Substitutions in a minibinder against a UPF0102 protein

The target was UPF0102 protein F4X46_07545 from Chloroflexota.

Target sequence: MRQTKEIGQRGERLARAYLRRQGYAILHSNWSCLDGELDIVARRAGSLVFVEVKTRRATNTEAALASINPKKRQRLLNAAYRYLHENGINPENPWRIDVIAIALAADGAATIAHVEDAFDW

Starting binder: PNYDPQEVFDLLEKRGNRAKAAYKAEDRGEILDVVDEAIAIFEKFGFSLSAEQARDLHRRIAEGEGGAAKEFLRLLKNALTYLDYLMQ

The two are predicted to dock like this:
């Protein structure tokens, strides 16, 4: 339990550092509402980007990428629209949901995969 | 809202399906035709920011800017997703 929380926290720190290196501005971390949670809210090139972070002990990101189901997608969408509403942001503004998958190997190496617009049609 | 979300969803979904097929086929002319139709729908139903964005994308797609067609697909997806959210 403590190790799982520490792994997730490390994954989120790595995701934020990665996003900053890629030119994103981090607006919020671990934002929550009754409709769900948003791991990272960021902005780049005039678009809001809601980022879901998936972290696993593994040598590659495949397992972390495999896991998003329709209920998780809907909870993320509901949380995103709640965020837009609470912050006075027109939902017509560009936004998307990305996934960052992080594999933490036993030797301390981290592998990052960034899937932009992860819930495409 | 000042519109029936289902009506607008149905109109835009047809354009989304055409745009995805045209994007896959790399058919820039068909993409531009769909952008024109989307602009008309956005303007008719008061999606003013989306209409403005689509006009900008029309120009950028016609100029051959890489990535502009994908941005248009995202614009349609965002509109459809929002309309679906309103109908919950």
């Amino acid at each position: 339990m403590r190790q799982t929380k520490e792994i997730g926290q490390r994954g989120e720190r790595l995701a934020r550092a990665y996003l900053r290196r890629q030119g994103y501005a981090i607006l919020h971390s671990n934002w929550s509402c009754l409709d769900g949670e948003l791991d990272i809210v960021a902005r780049r090139a005039g678009s809001l980007v809601f980022v879901e972070v998936k972290t696993r002990r593994a040598t590659n990101t495949e397992a972390a990428l495999a896991s998003i189901n329709p209920k998780k997608r809907q909870r993320l969408l509901n949380a995103a629209y709640r965020y837009l509403h609470e912050n006075g942001i027109n939902p017509e503004n560009p936004w998307r949901i990305d996934v960052i998958a992080i594999a933490l190997a036993a030797d301390g190496a981290a592998t990052i995969a960034h899937v932009e617009d992860a819930f495409d049609w | 809202p000042n519109y029936d979300p289902q009506e607008v969803f149905d109109l835009l979904e047809k354009r989304g399906n055409r745009a995805k097929a045209a994007y896959k086929a790399e058919d820039r002319g068909e993409i531009l035709d769909v952008v024109d139709e989307a602009i008309a729908i956005f303007e008719k139903f008061g999606f003013s920011l989306s209409a403005e964005q689509a006009r900008d994308l029309h120009r950028r797609i016609a100029e051959g800017e890489g990535g502009a067609a994908k941005e248009f697909l995202r614009l349609l997806k965002n509109a459809l997703t929002y309309l679906d959210y309103l109908m919950q």

All structures and binding effects were predicted by computation, not measured.

The first candidate altered the starting binder, the initial incumbent, by p.Phe47Leu + p.Leu49Ala + p.Gln53Asn + p.Thr81Ile. The first three positions touched target Glu92, while Thr81 lay against target Leu77 and Tyr81. With these substitutions, predicted binding got worse. Ile81 kept its partners, but Ala49 lost target Asn93 and Asn53 made no hydrogen bond, suggesting a looser hold on that loop.

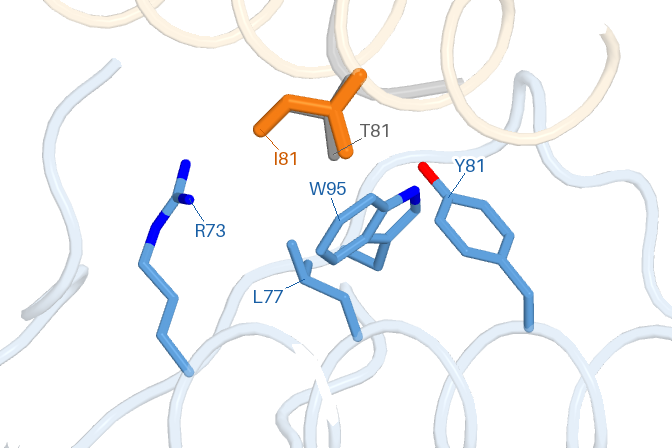
Close-up of p.Thr81Ile with target Leu77, Tyr81 and Trp95, showing the old side chain in gray, the new in orange and target residues in blue. Each close-up shows one of several predicted models, with close polar atoms joined by dashes; some don't hold up in repeat predictions, and the text doesn't count them.

Next came p.Lys20Gln + p.Gln53Glu + p.Asn78Arg. Lys20 had touched target Trp121, while Gln53 and Asn78 hydrogen-bonded to the backbone of target Glu92 and Trp95, respectively. This variant was predicted to bind less well. Arg78 still touched Trp95, but the other contacts vanished, and losing backbone hydrogen bonds probably contributed.

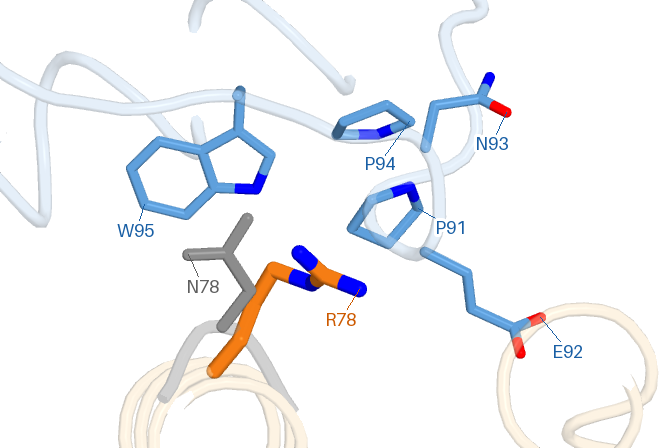
Close-up of p.Asn78Arg with target residues Pro91 to Trp95.

In p.Lys20Glu + p.Phe47Tyr + p.Lys77Arg, the old residues met target Trp121, Glu92 and Asp117, respectively. The substitutions appeared to leave predicted affinity lower. Arg77 kept lysine's salt bridge to Asp117 but lost contact with target Asp120, while Glu20 gained a hydrogen bond to Trp121. These mixed changes offered no clear explanation.

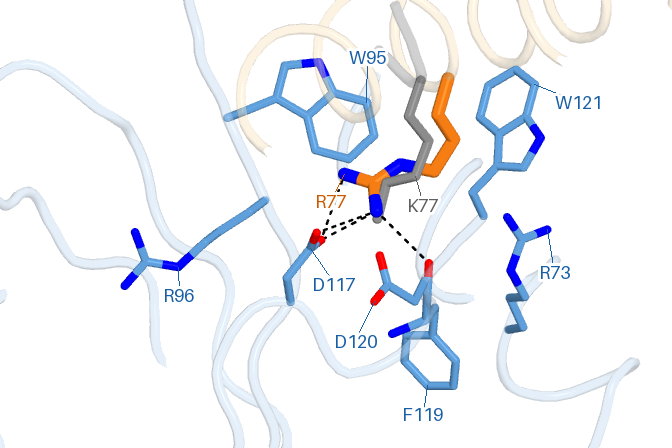
Close-up of p.Lys77Arg with target Asp117, Phe119, Asp120 and Trp121.

The substitution p.Thr81Trp replaced the small helix 4 residue beside target Leu77 and Tyr81. Here, predicted binding got far better, and the candidate became the incumbent. The indole reached target Trp95 and Phe119 while retaining Leu77, probably covering a hydrophobic patch that threonine was too small to span. Binder Lys20 also gained a salt bridge to target Asp120.

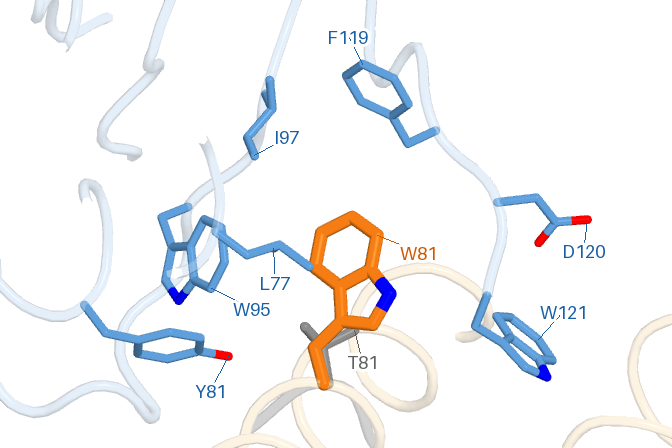
Close-up of p.Thr81Trp with target Leu77, Tyr81, Trp95 and Phe119.

The next candidate carried p.Phe47Tyr + p.Arg74Glu + p.Tyr82Leu + p.Tyr85His. Phe47 had touched target Glu92, Arg74 paired with target Asp117, and both tyrosines rested on target Tyr81. It bound far worse in the prediction. No reliable complex emerged, so charge repulsion at Asp117 and lost aromatic packing remained only possible causes.

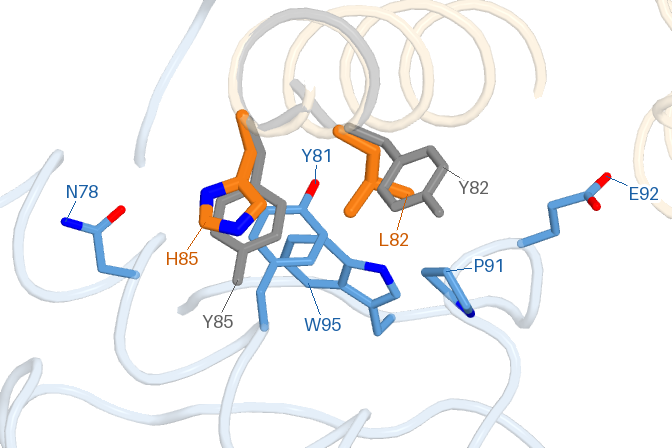
Close-up of p.Tyr82Leu + p.Tyr85His, overlaid on the earlier pose, with target Asn78, Tyr81 and Pro91.

With p.Tyr85Arg, only that helix 4 ring against target Tyr81 was exchanged. This left computed affinity lower. Arginine kept the contact and hydrogen-bonded to target Asn78, but binder Tyr82 stopped packing against Tyr81. A flexible chain apparently supported this cluster less well than a ring.

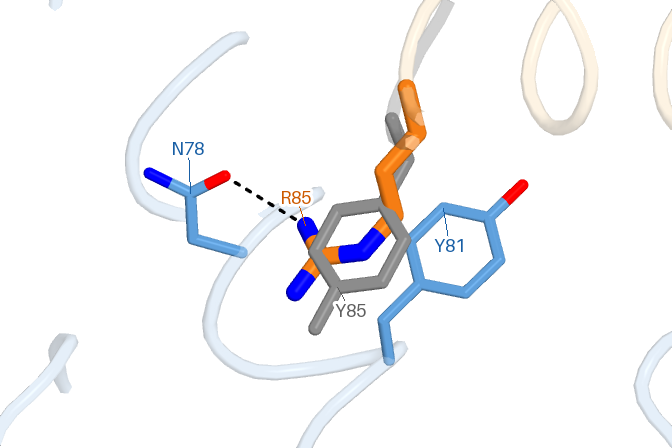
Close-up of p.Tyr85Arg with target Asn78 and Tyr81.

The substitution p.Asp84Glu lengthened a helix 4 acid that had no persistent target contact. Predicted binding stayed about where it was. Glutamate found no partner either, and the incumbent was retained.

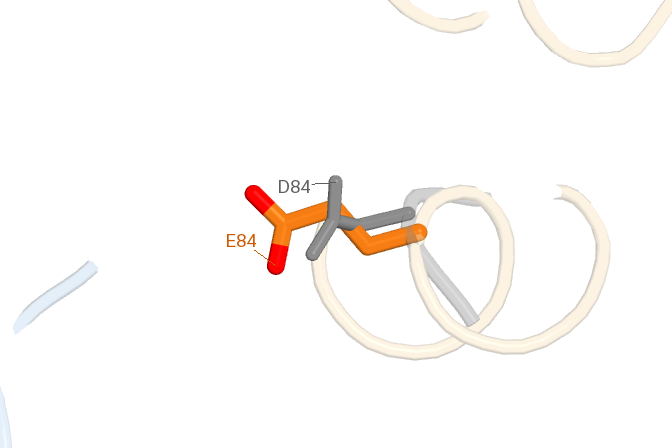
Close-up of p.Asp84Glu, with no target residue near enough to draw.

In p.Leu49Tyr + p.Leu73Lys + p.Leu80Thr, Leu49 had rested on target Glu92 and Asn93, Leu80 lay against target Trp121, and Leu73 grazed it. The variant was expected to bind worse. Tyr49 reached target Pro94 and Thr80 hydrogen-bonded to Trp121, but binder Lys20 lost its salt bridge. Polar residues may have made a poorer seat for the target's indole.

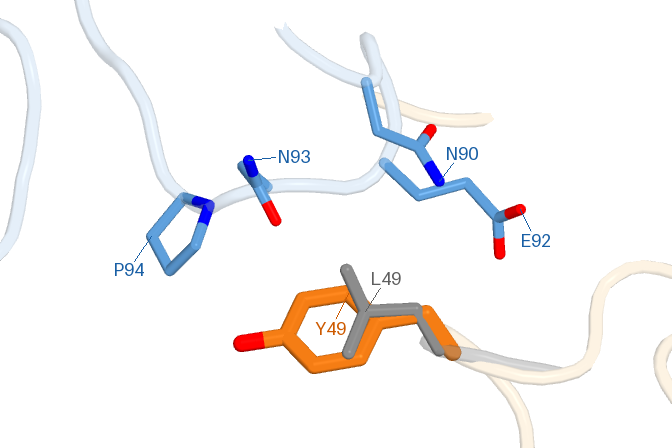
Close-up of p.Leu49Tyr with target Asn90, Glu92, Asn93 and Pro94.

Next, p.Gln53His replaced the helix 3 residue hydrogen-bonded to the backbone of target Glu92. It seemed to leave predicted affinity about the same. Histidine instead lay against target Pro94, perhaps an even trade, and was not kept.

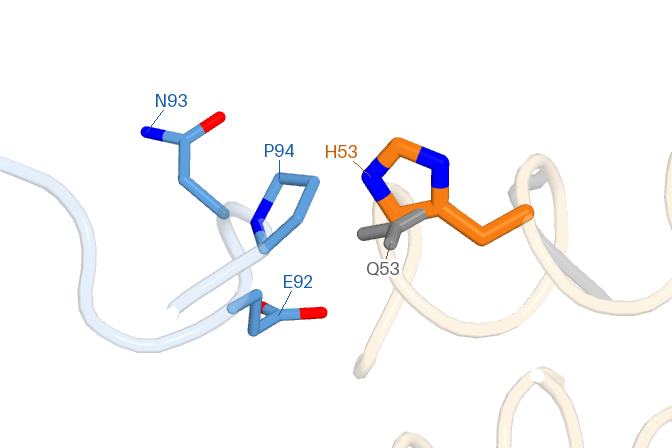
Close-up of p.Gln53His with target Glu92, Asn93 and Pro94.

The combination p.Val34Thr + p.Lys44Arg + p.Asp84Glu changed two helix 2 residues and the helix 4 acid, none in lasting contact with the target. This time modelled binding got better, and all three entered the incumbent. Glu84 formed a salt bridge with target Arg73, and binder Trp81 added target Tyr81 and Ile97. Since p.Asp84Glu alone had been neutral, the distant substitutions may have helped indirectly.

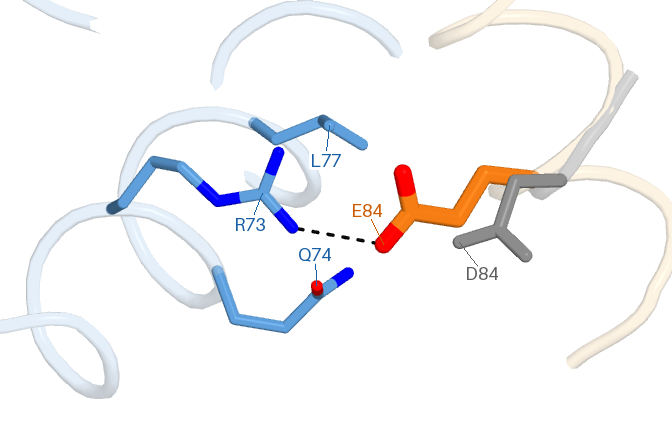
Close-up of p.Asp84Glu with target Arg73, Gln74 and Leu77.

Then came p.Ser50Thr + p.Glu84Asp + p.Tyr85Glu. Ser50 had hydrogen-bonded to target Glu92, Glu84 paired with target Arg73, and Tyr85 covered target Leu77, Asn78 and Tyr81. This variant was predicted to bind far worse. Its placement was too uncertain to interpret, although shortening the acid and removing the ring could both have mattered.

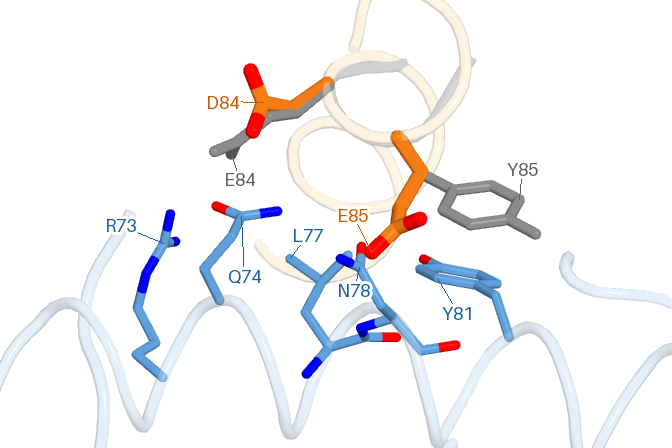
Close-up of p.Tyr85Glu + p.Glu84Asp, overlaid on the earlier pose, with target Arg73, Leu77, Asn78 and Tyr81.

The substitution p.Phe47Glu altered a loop residue lying against target Glu92. It left computed affinity much lower. The two carboxylates now sat close together and probably repelled each other, while binder Trp81 lost target Tyr81 and Ile97.

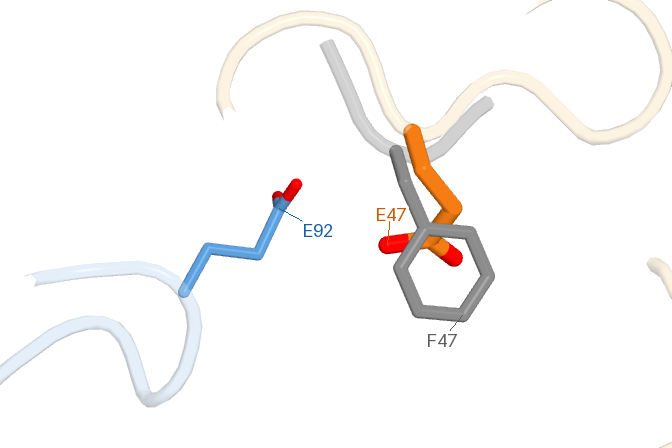
Close-up of p.Phe47Glu with target Glu92.

In p.Gly16Ala + p.Arg74Lys + p.Glu84Ala, Gly16 had skimmed target Trp121, while Arg74 and Glu84 formed salt bridges with target Asp117 and Arg73. With these changes, predicted binding got far worse. Lys74 preserved its bridge, but Ala84 could not, and binder Lys20 lost target Asp120 and Trp121. Losses on both sides of the patch under binder Trp81 may have added up.

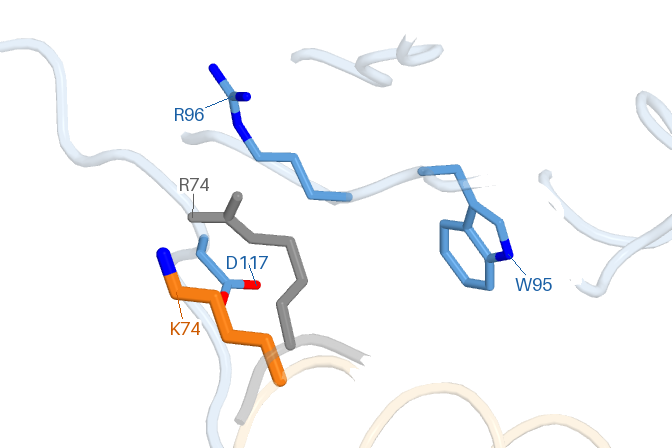
Close-up of p.Arg74Lys with target Trp95, Arg96 and Asp117.

Next, p.Glu43Asp shortened a helix 2 residue that lay off the interface. The variant bound about the same in the prediction. Aspartate also stayed clear of the target and was not kept.

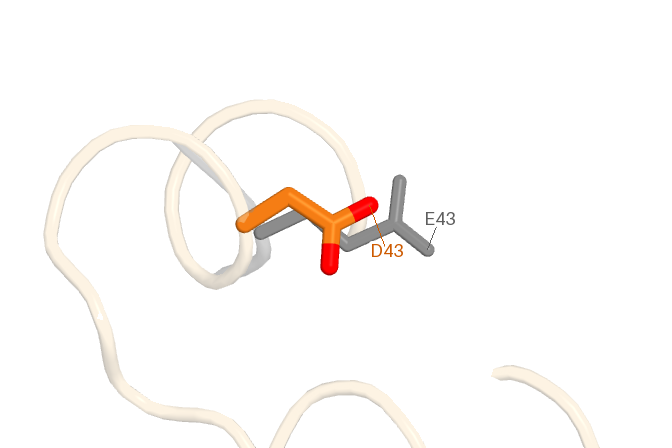
Close-up of p.Glu43Asp, with no target residue near enough to draw.

The substitution p.Tyr85Leu replaced the ring spanning target Leu77, Asn78 and Tyr81. It appeared to leave predicted affinity lower. Leucine touched only Tyr81. Together with the arginine result, this suggested that the site favored a broad aromatic face over hydrophobicity alone.

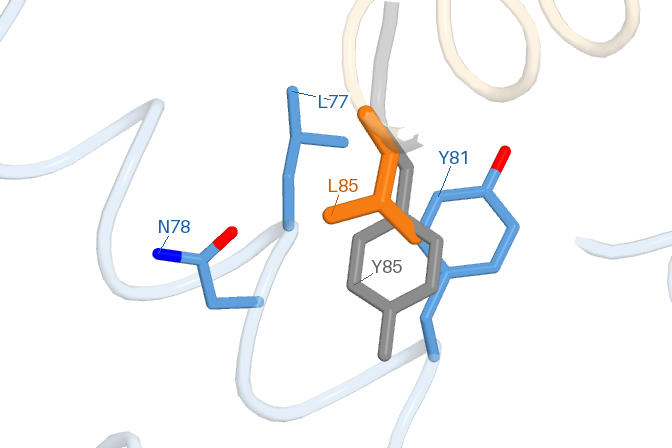
Close-up of p.Tyr85Leu with target Leu77, Asn78 and Tyr81.

The next candidate carried p.Val35Ala + p.Gln53Leu + p.Glu63Ala + p.Arg74Gly. Val35 and Glu63 were off the interface, Gln53 now only brushed the target's Glu92 loop, and Arg74 paired with target Asp117 but crowded the positively charged target Arg96. Here, predicted binding got better, making this the incumbent. Leu53 lay against target Pro94, while Gly74 gave up both the salt bridge and the like-charge encounter. Nonpolar packing and relieved repulsion may have helped, but neither was tested separately.

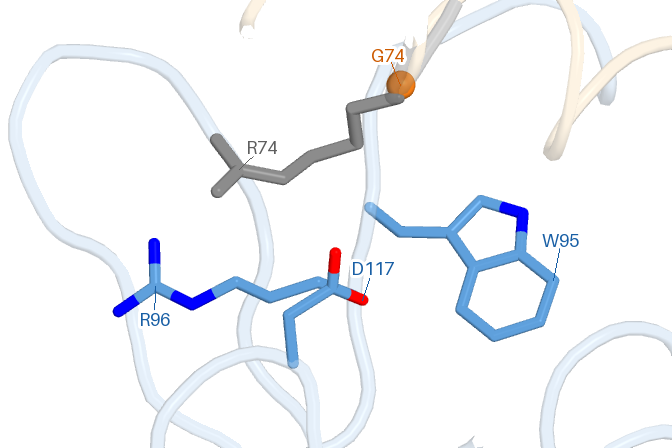
Close-up of p.Arg74Gly with target Trp95, Arg96 and Asp117.

In p.Lys20Glu + p.Leu73Tyr + p.Lys77Trp, all three old residues touched target Trp121, and Lys77 also paired with target Asp117. This variant was expected to bind far worse. No dependable arrangement was found. Removing both positive charges near the target's acidic end, or crowding Trp121 with rings, could have been responsible.

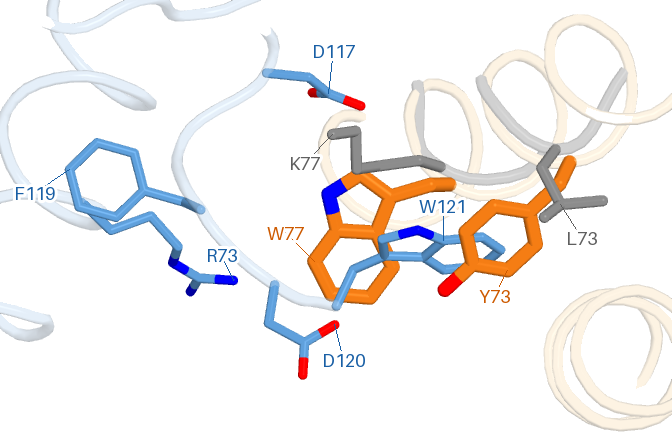
Close-up of p.Lys77Trp + p.Leu73Tyr, overlaid on the earlier pose, with target Asp117, Phe119, Asp120 and Trp121.

The best design carried p.Val34Thr + p.Val35Ala + p.Lys44Arg + p.Gln53Leu + p.Glu63Ala + p.Arg74Gly + p.Thr81Trp + p.Asp84Glu. It had a confidently modelled interface and was predicted to bind far better than the start.

Final binder: PNYDPQEVFDLLEKRGNRAKAAYKAEDRGEILDTADEAIAIFERFGFSLSAELARDLHRRIAAGEGGAAKEFLGLLKNALWYLEYLMQ

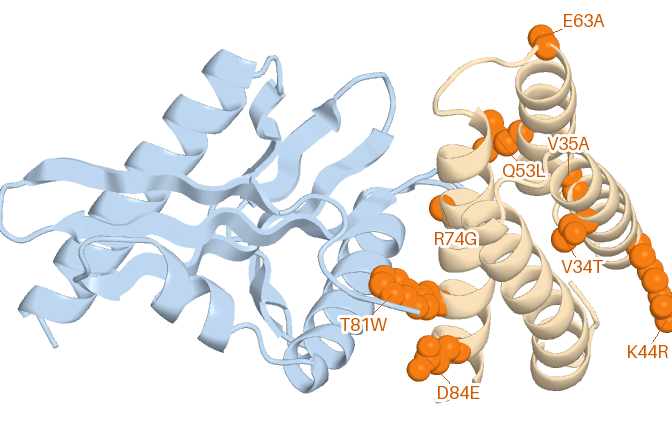
The final complex, with the target in pale blue, the binder in pale orange and side chains differing from the start as orange spheres.

The predictions most clearly favored tryptophan at binder position 81, over target Leu77, Trp95 and Phe119, and tyrosine at 85, against target Tyr81. Evidence for other positions came mostly from combined substitutions. The favored binder surrounded target Trp121 with Leu73, Leu76, Leu80 and Lys20, and paired Lys77 with target Asp117 and Glu84 with target Arg73. Binder Asn78 hydrogen-bonded to the backbone of target Trp95, and Tyr82 packed against target Tyr81 and Pro91. Uncharged Phe47, Leu49, Ser50 and Leu53 held the target's Glu92 loop, while arginine at 74 was dispensable in the final combination.

The predictions argued against an acid at binder position 47 and against arginine or leucine at 85. Less directly, they disfavored removing the positive charge at 77, shortening Glu84, or replacing the leucines around target Trp121 with polar residues.